Fitting a small helical binder to an integron-associated protein

A protein surface that mixes aromatic rings, charged side chains and exposed backbone poses a chemical problem: a binder must cover the oily parts without stranding polar groups away from water. Here that surface belongs to an integron-associated effector binding protein domain-containing protein from Pasteurellaceae, and the binder is an 84-residue minibinder. None of these binders has been made or tested, so every structure and binding effect is a prediction.

Target sequence: MALTLYPIVQQRLNNKIAHEIIPALWQNTLKQLPQDQDCYGIYFNYAGDHQADYDFAIASSAVLKTDFPTIDIEDLNVYEVFRCKTDEIYQTWQLIWKKEQQGLLKRAYSVDFEKYYPDGLVEIYIAVVPHC

Starting binder: SLEGLSAEERRKAMVYAMALNAVFFAGDADVFERYIDEIREEERIRRLFIRLLERIIRENEGSGDEELDRLIARLREILRRLQQ

Predicted complex (target, then binder):
């Protein structure tokens, strides 16, 4: 199953600066989105693993004319999904990194994303290397 | 829980929760501290974040990790500011 995402804002980041920038990007961007719509935080164009530079985007699944190219997820079946609440995102990312470090999660480092539901549910989609 | 919040309140709470998460990613409470005044303006949001901080502190205190213990001490200071 495929998913096409329409970036509203996009910025090159790394984890040393992301902590100050990402919340502000969300605050400014959510003013532009319908309150009943799902929205996405997308991590892509990784320079290496999660400790290196990457692009970050805030996007909608609704068709938009934007200044940015679409981000196309070709196959949702090659993702491992972690569900949490918005206040549990840090613990969930810590679990993901721990599983990766332990060899229990084989990350592809293609496109990873967080889907934010209006009711506060979050799904973190981690691209995995397909196959055994 | 977000159940008692309007849609507008939930979106604000989402941003503040992202800032709170960023404390742990950055190892620095300053990223969340800049939102305290906004959080205090909305009583239901303020009460939510008091409960969230109380839970986080309870779940992580006494960890034995020096960096985490320092962050938890800082979060206790922030909690007192929200309770005022």
């Amino acid at each position: 199953m495929a998913l096409t995402l329409y970036p509203i804002v996009q910025q090159r980041l790394n984890n040393k600066i992301a902590h100050e920038i990402i919340p502000a990007l969300w605050q400014n961007t959510l003013k532009q989105l319908p309150q009943d719509q799902d929205c996405y935080g997308i991590y892509f164009n990784y320079a290496g693993d999660h400790q290196a530079d990457y692009d970050f985007a805030i996007a909608s699944s609704a068709v938009l004319k934007t200044d940015f190219p679409t981000i196309d997820i070709e196959d949702l079946n090659v993702y491992e999904v972690f569900r949490c609440k918005t206040d549990e995102i840090y613990q969930t990312w810590q679990l993901i990194w721990k599983k990766e470090q332990q060899g229990l999660l084989k990350r592809a480092y293609s496109v990873d994303f967080e889907k934010y539901y209006p009711d506060g549910l979050v799904e973190i989609y981690i691209a995995v290397v397909p196959h055994c | 829980s977000l159940e008692g919040l309007s849609a507008e309140e939930r979106r604000k709470a989402m941003v503040y929760a992202m800032a709170l998460n960023a404390v742990f990613f950055a190892g620095d409470a300053d990223v969340f501290e800049r939102y305290i005044d906004e959080i205090r303006e909305e009583e239901r949001i303020r009460r939510l974040f008091i409960r969230l901080l109380e839970r986080i502190i309870r779940e992580n205190e006494g960890s034995g990790d020096e960096e985490l213990d320092r962050l938890i001490a800082r979060l206790r200071e922030i909690l007192r500011r929200l309770q005022q």

Each variant is built from, and compared with, the working design, meaning the best so far. Residues belong to the binder unless marked as the target's.

What does M18K+A26L do? In the first helix, M18 rests against target W26 and Y116, and A26 against target H19.

Result: The pair is predicted to be severely damaging, and no reliable bound arrangement emerges. Burying lysine's charge among aromatic rings is a plausible cause, though A26L may contribute.

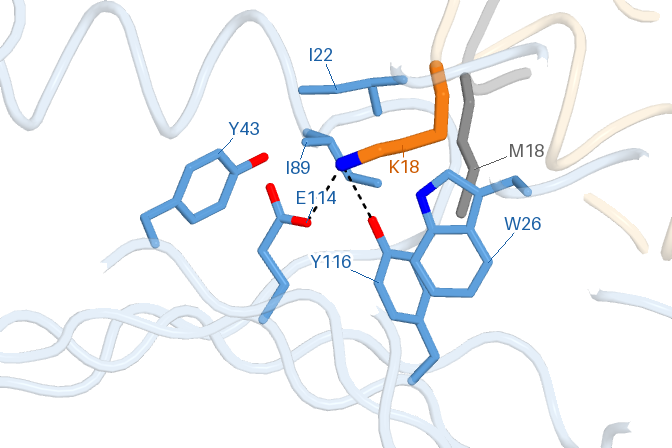
M18K near target W26 and Y116, with the old side chain gray, the new one orange and target residues blue. Throughout, dashed lines are the polar contacts of just the one model drawn; the text follows the consensus of the predictions, so the two can differ.

How does N21M fare? N21 hydrogen-bonds to the backbone of target T86 and touches target Y90.

Result: It is predicted to be tolerated, with no clear gain, so N21 stays. Methionine lies against target I89 and Y90, and this packing may offset the lost hydrogen bond.

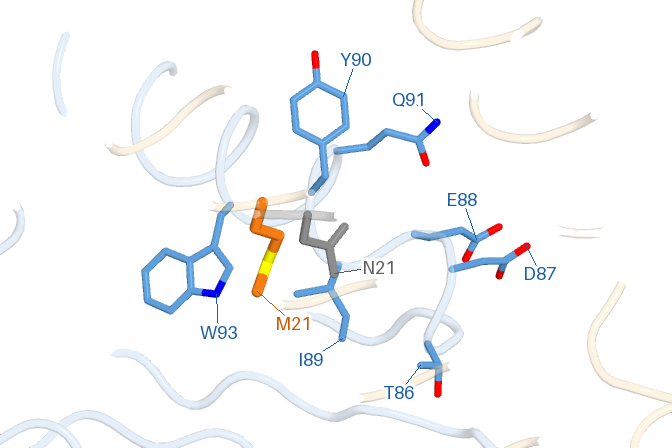
N21M near target T86, I89 and Y90.

What follows from R34N+Y35V? In the second helix, R34 forms a salt bridge with target E20, and Y35 covers target P23.

Result: This variant is predicted to be severely damaging and has no dependable placement on the target. The shorter side chains may fail to reach their partners, but their effects cannot be separated.

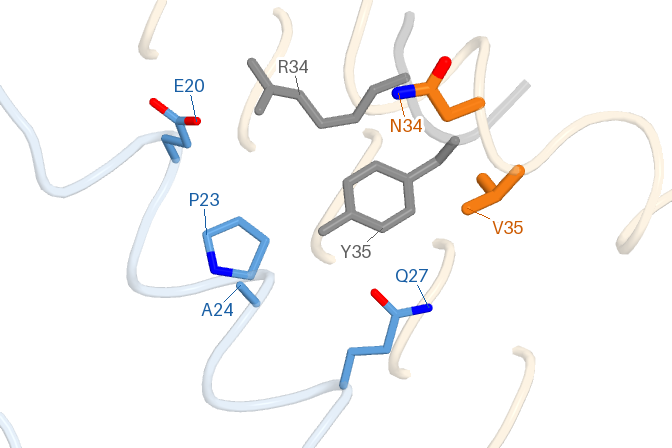
R34N+Y35V near target E20 and P23.

What about E38K+R55G? E38 hydrogen-bonds to target Q27, while R55, in the third helix, pairs with the charge of target D87.

Result: The combination is predicted to be damaging. K38 only grazes target Q27, and G55 makes no lasting contact. The lost polar interactions probably matter, and glycine may also loosen the helix.

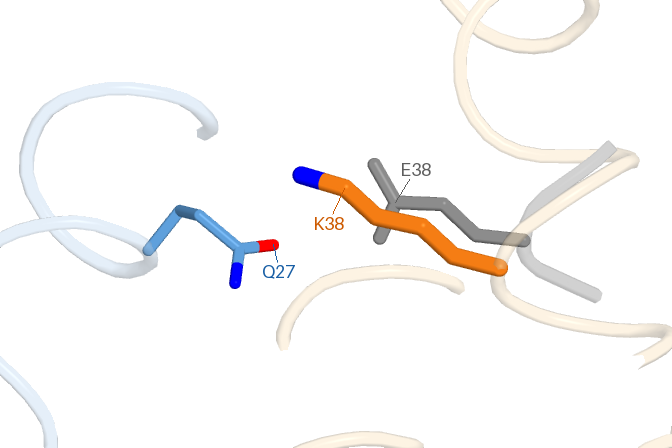
E38K near target Q27.

How does R11F compare? From the first helix, R11 hydrogen-bonds to the backbone of target L30, L33 and P34, and also touches target Q35.

Result: The mutation is predicted to be damaging. Phenylalanine meets target W26, L30 and L33, but its ring cannot donate hydrogen bonds, suggesting that this stretch of backbone prefers a polar partner.

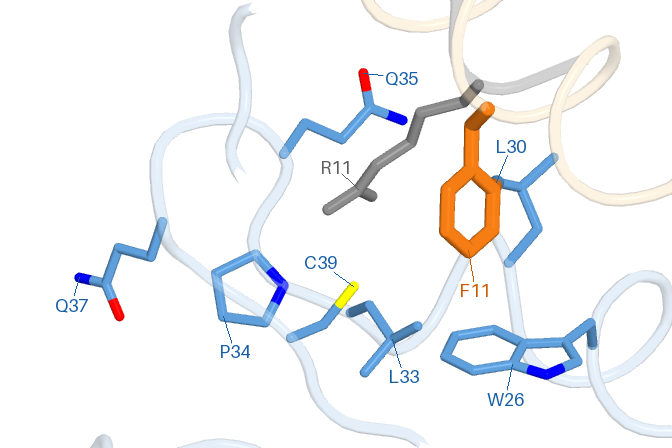
R11F near target W26, L30, L33 and P34.

What happens with N21V+A26R? N21 contacts target T86 and Y90, and A26 sits against target H19.

Result: Together they are predicted to be tolerated, leaving the working design unchanged. V21 touches target I89, Y90 and W93, and R26 still meets target H19. F25 loses target Y90 and W93, so gains and losses may cancel.

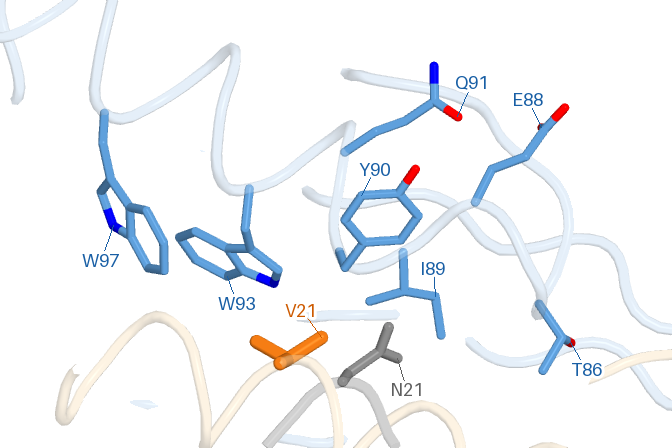
N21V near target I89, Y90 and W93.

Where does F24Q+E38K lead? F24, in the first helix, leans on target Y90, and E38 hydrogen-bonds to target Q27.

Result: The change is predicted to be severely damaging. Q24 leaves target Y90 and merely brushes target D87, while K38 touches target Q27 without the hydrogen bond. The earlier variant containing E38K suffers less, which hints that the lost ring matters without isolating it.

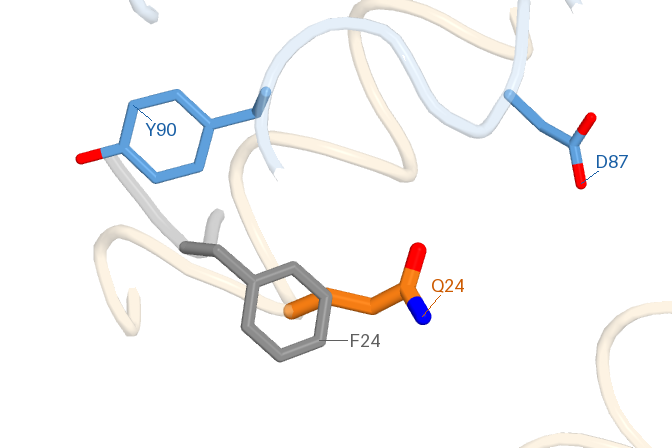
F24Q near target D87 and Y90.

What is the effect of V15Q+A19M? Along the first helix, V15 contacts target W26 and Q27, and A19 contacts target P23.

Result: This pair is predicted to be severely damaging, with no convincing complex. Longer side chains may crowd a place where the helix runs close to the target.

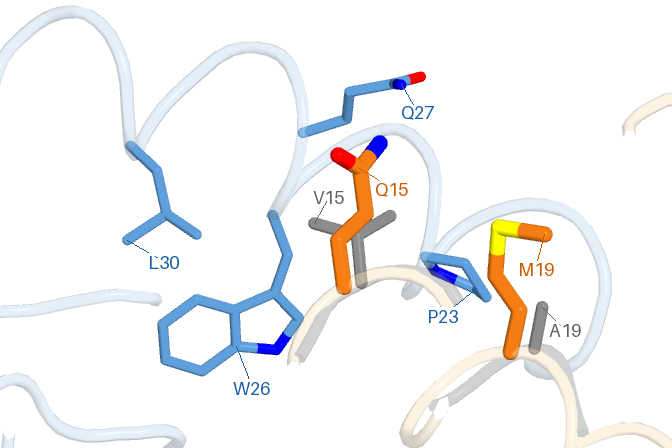
V15Q+A19M laid onto the earlier design's pose, near target P23, W26 and Q27.

How does R11Q+F49M turn out? R11 bonds to the target backbone at L30, L33 and P34, whereas F49, in the third helix, has no persistent target contact.

Result: The variant is predicted to be advantageous and becomes the working design. Q11 keeps a hydrogen bond to the backbone of target L30, which phenylalanine cannot supply, and M49 stays off the interface. The contacts do not explain the gain, and either mutation could be responsible.

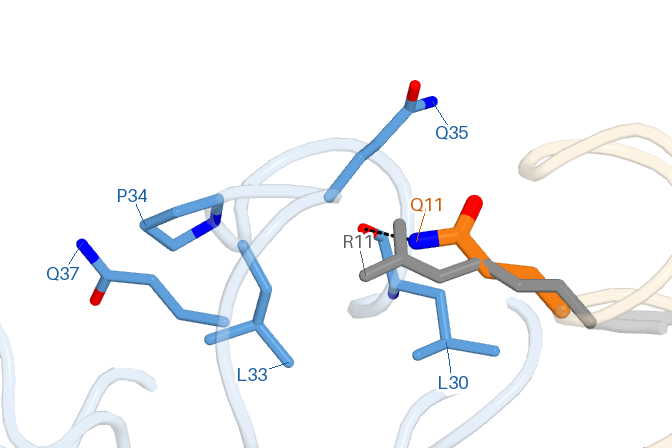
R11Q near target L30, L33 and P34.

What does L2F+A17L bring? L2, in the opening loop, now touches target D119 and G120, and A17, in the first helix, touches target T86.

Result: These mutations are jointly predicted to be advantageous, and both are carried forward. F2 keeps those neighbors and adds a main-chain hydrogen bond to the backbone of target D119, while L17 stays on target T86. Larger nonpolar groups may cover these target loops more fully, although R34 loses its salt bridge.

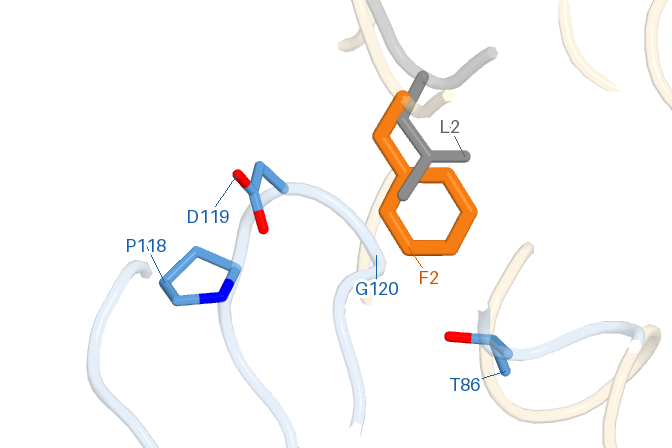
L2F near target D119 and G120.

What comes of F25A? In the first helix, F25 sits among target I89, Y90, W93 and W97.

Result: Alanine is predicted to be damaging here. It reaches only target Y90, probably leaving much of this aromatic patch uncovered.

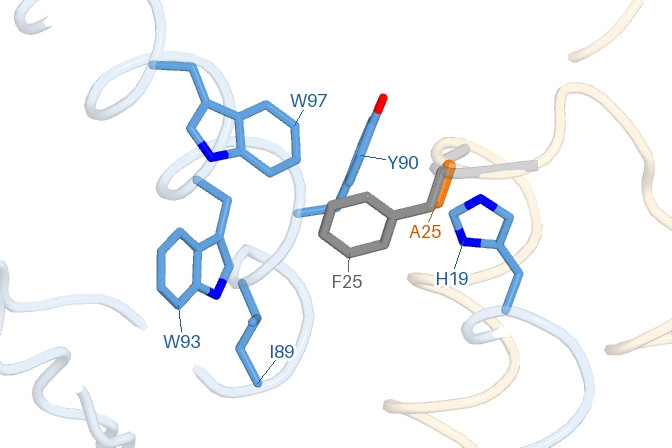
F25A near target I89, Y90, W93 and W97.

How does the binder respond to S1D+R34M? S1 has only a glancing contact with target D119, as R34 now does with target Q27.

Result: The pair is predicted to be severely damaging. Neither new residue holds a target contact, and such small losses hardly explain the outcome. Repulsion between D1 and target D119 is one possibility.

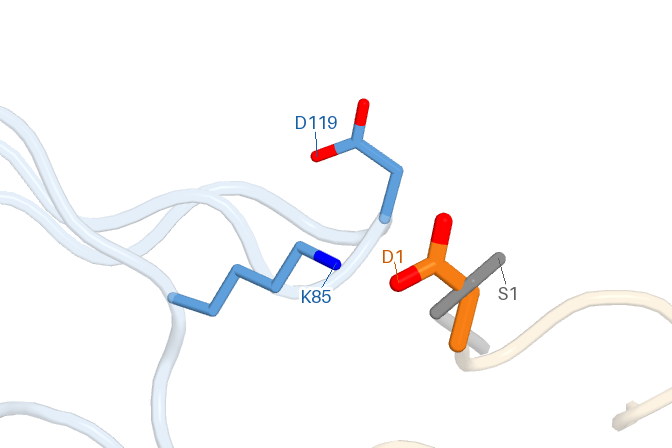
S1D near target K85 and D119.

What should be expected of F25I+L52I? F25 contacts target I89, Y90, W93 and W97, and L52, in the third helix, touches target D87.

Result: This combination is predicted to be severely damaging. I52 keeps its partner, but I25 meets only target H19 and Y90, and N21 loses target I89. As with alanine, losing the target tryptophans is a likely cost, though L52I may share the blame.

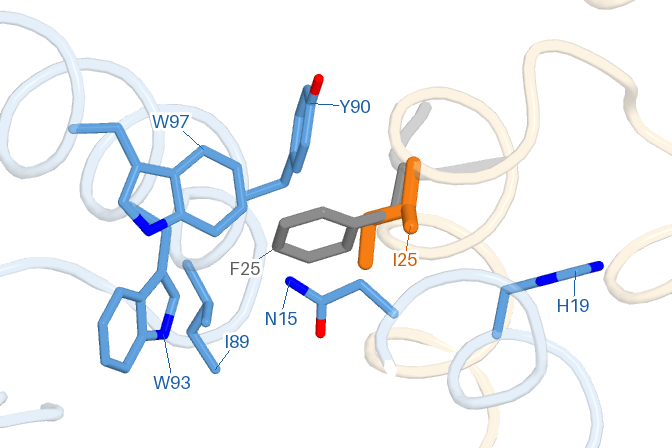
F25I near target H19, Y90, W93 and W97.

How does F2I+R10L play out? F2 lies along target D119 and G120, and R10, in the first helix, now forms a salt bridge with target D36.

Result: It is predicted to be severely damaging. I2 shifts to target K85 and T86, while L10 takes its place at target D119 and G120. That packing seems a poor exchange for the salt bridge and F2's backbone hydrogen bond.

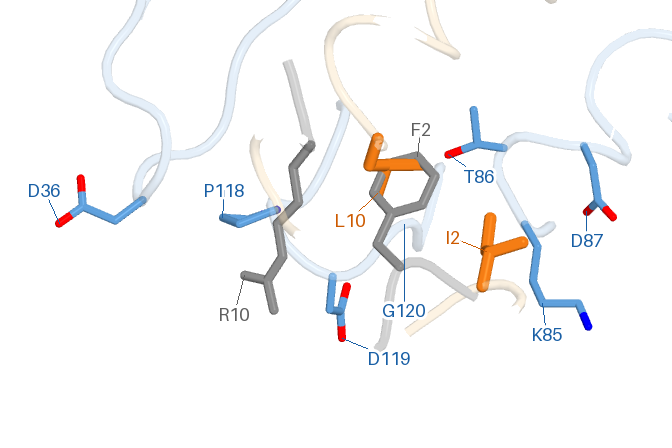
F2I+R10L near target D36, K85, T86, D119 and G120.

What does E38R+L52K change? E38 hydrogen-bonds to target Q27, and L52 rests on target D87.

Result: The variant is predicted to be damaging. K52 gains a salt bridge with target D87, but R38 scarcely reaches target Q27. Every variant with a positive residue at 38 loses that hydrogen bond and fares worse, suggesting a preference for glutamate, although each carries another mutation.

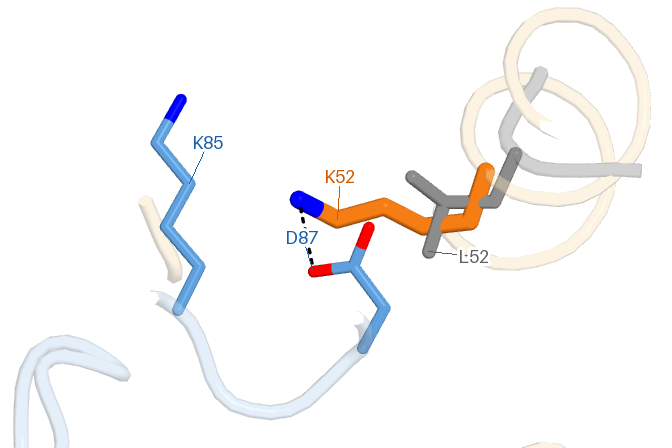
L52K near target K85 and D87.

What happens with A19R+A26Y? A19 now just skims target P23, and A26 touches target H19.

Result: Together they are predicted to be severely damaging. R19 contacts target P23 and hydrogen-bonds to target Q27, and Y26 meets target N15 and H19. However, N21 loses its hydrogen bonds to the backbone of target I89 and Y90, so the added bulk may unseat the helix.

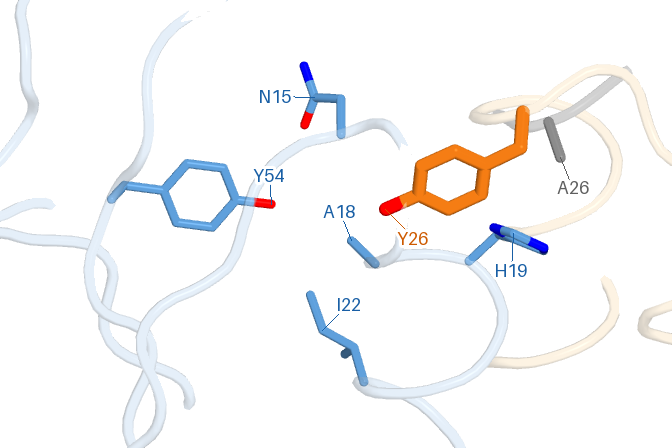
A26Y near target N15 and H19.

How does M18I fare? M18 lies against target W26 and Y116.

Result: Isoleucine is predicted to be advantageous and joins the working design. It keeps both aromatic partners and adds target P23, although R10's salt bridge and Q11's hydrogen bond disappear. A compact, branched hydrocarbon probably suits this site better than flexible methionine or charged lysine.

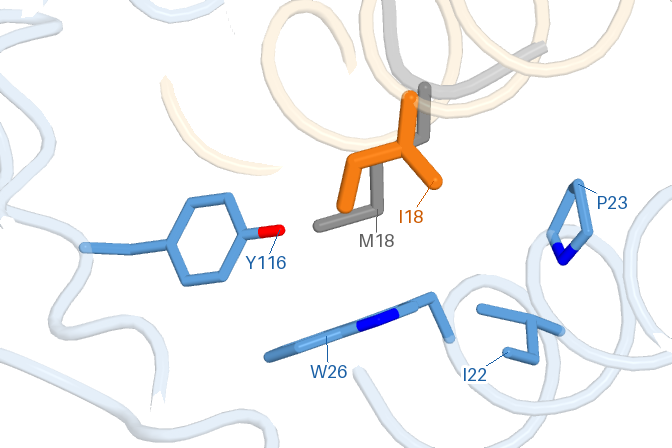
M18I near target P23, W26 and Y116.

The best design overall carries L2F+R11Q+A17L+M18I+F49M. It is predicted to be strongly advantageous relative to the start, with a confidently modelled interface.

Final binder: SFEGLSAEERQKAMVYLIALNAVFFAGDADVFERYIDEIREEERIRRLMIRLLERIIRENEGSGDEELDRLIARLREILRRLQQ

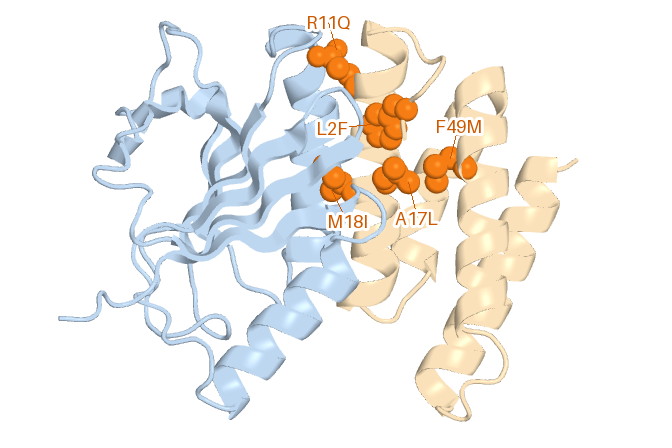
The whole final complex, with the target pale blue, the binder pale orange and side chains that differ from the start as orange spheres.

The predictions favor a binder whose first helix presents a close-fitting nonpolar face. M14, V15 and I18 gather around target W26, L17 covers target T86, and the rings of F24 and F25 meet target Y90, with F25 extending to target W93 and W97. F2 adds coverage at target D119 and G120. Around this core, the favored polar groups are glutamine at 11, E38 facing target Q27 and R55 facing target D87, though each is supported only by paired mutations. Position 21 accepts either hydrogen-bonding asparagine or a modest nonpolar side chain.

The predictions argue against charge at 18, phenylalanine at 11 and loss of the ring at 25. Paired mutations also caution against bulk at 19, positive charge at 38 and removing the rings at 2, 24 or 35, and the case against charge at 18 likewise rests on a pair. Added contacts appear useful only when the first helix stays seated on the target's aromatic residues.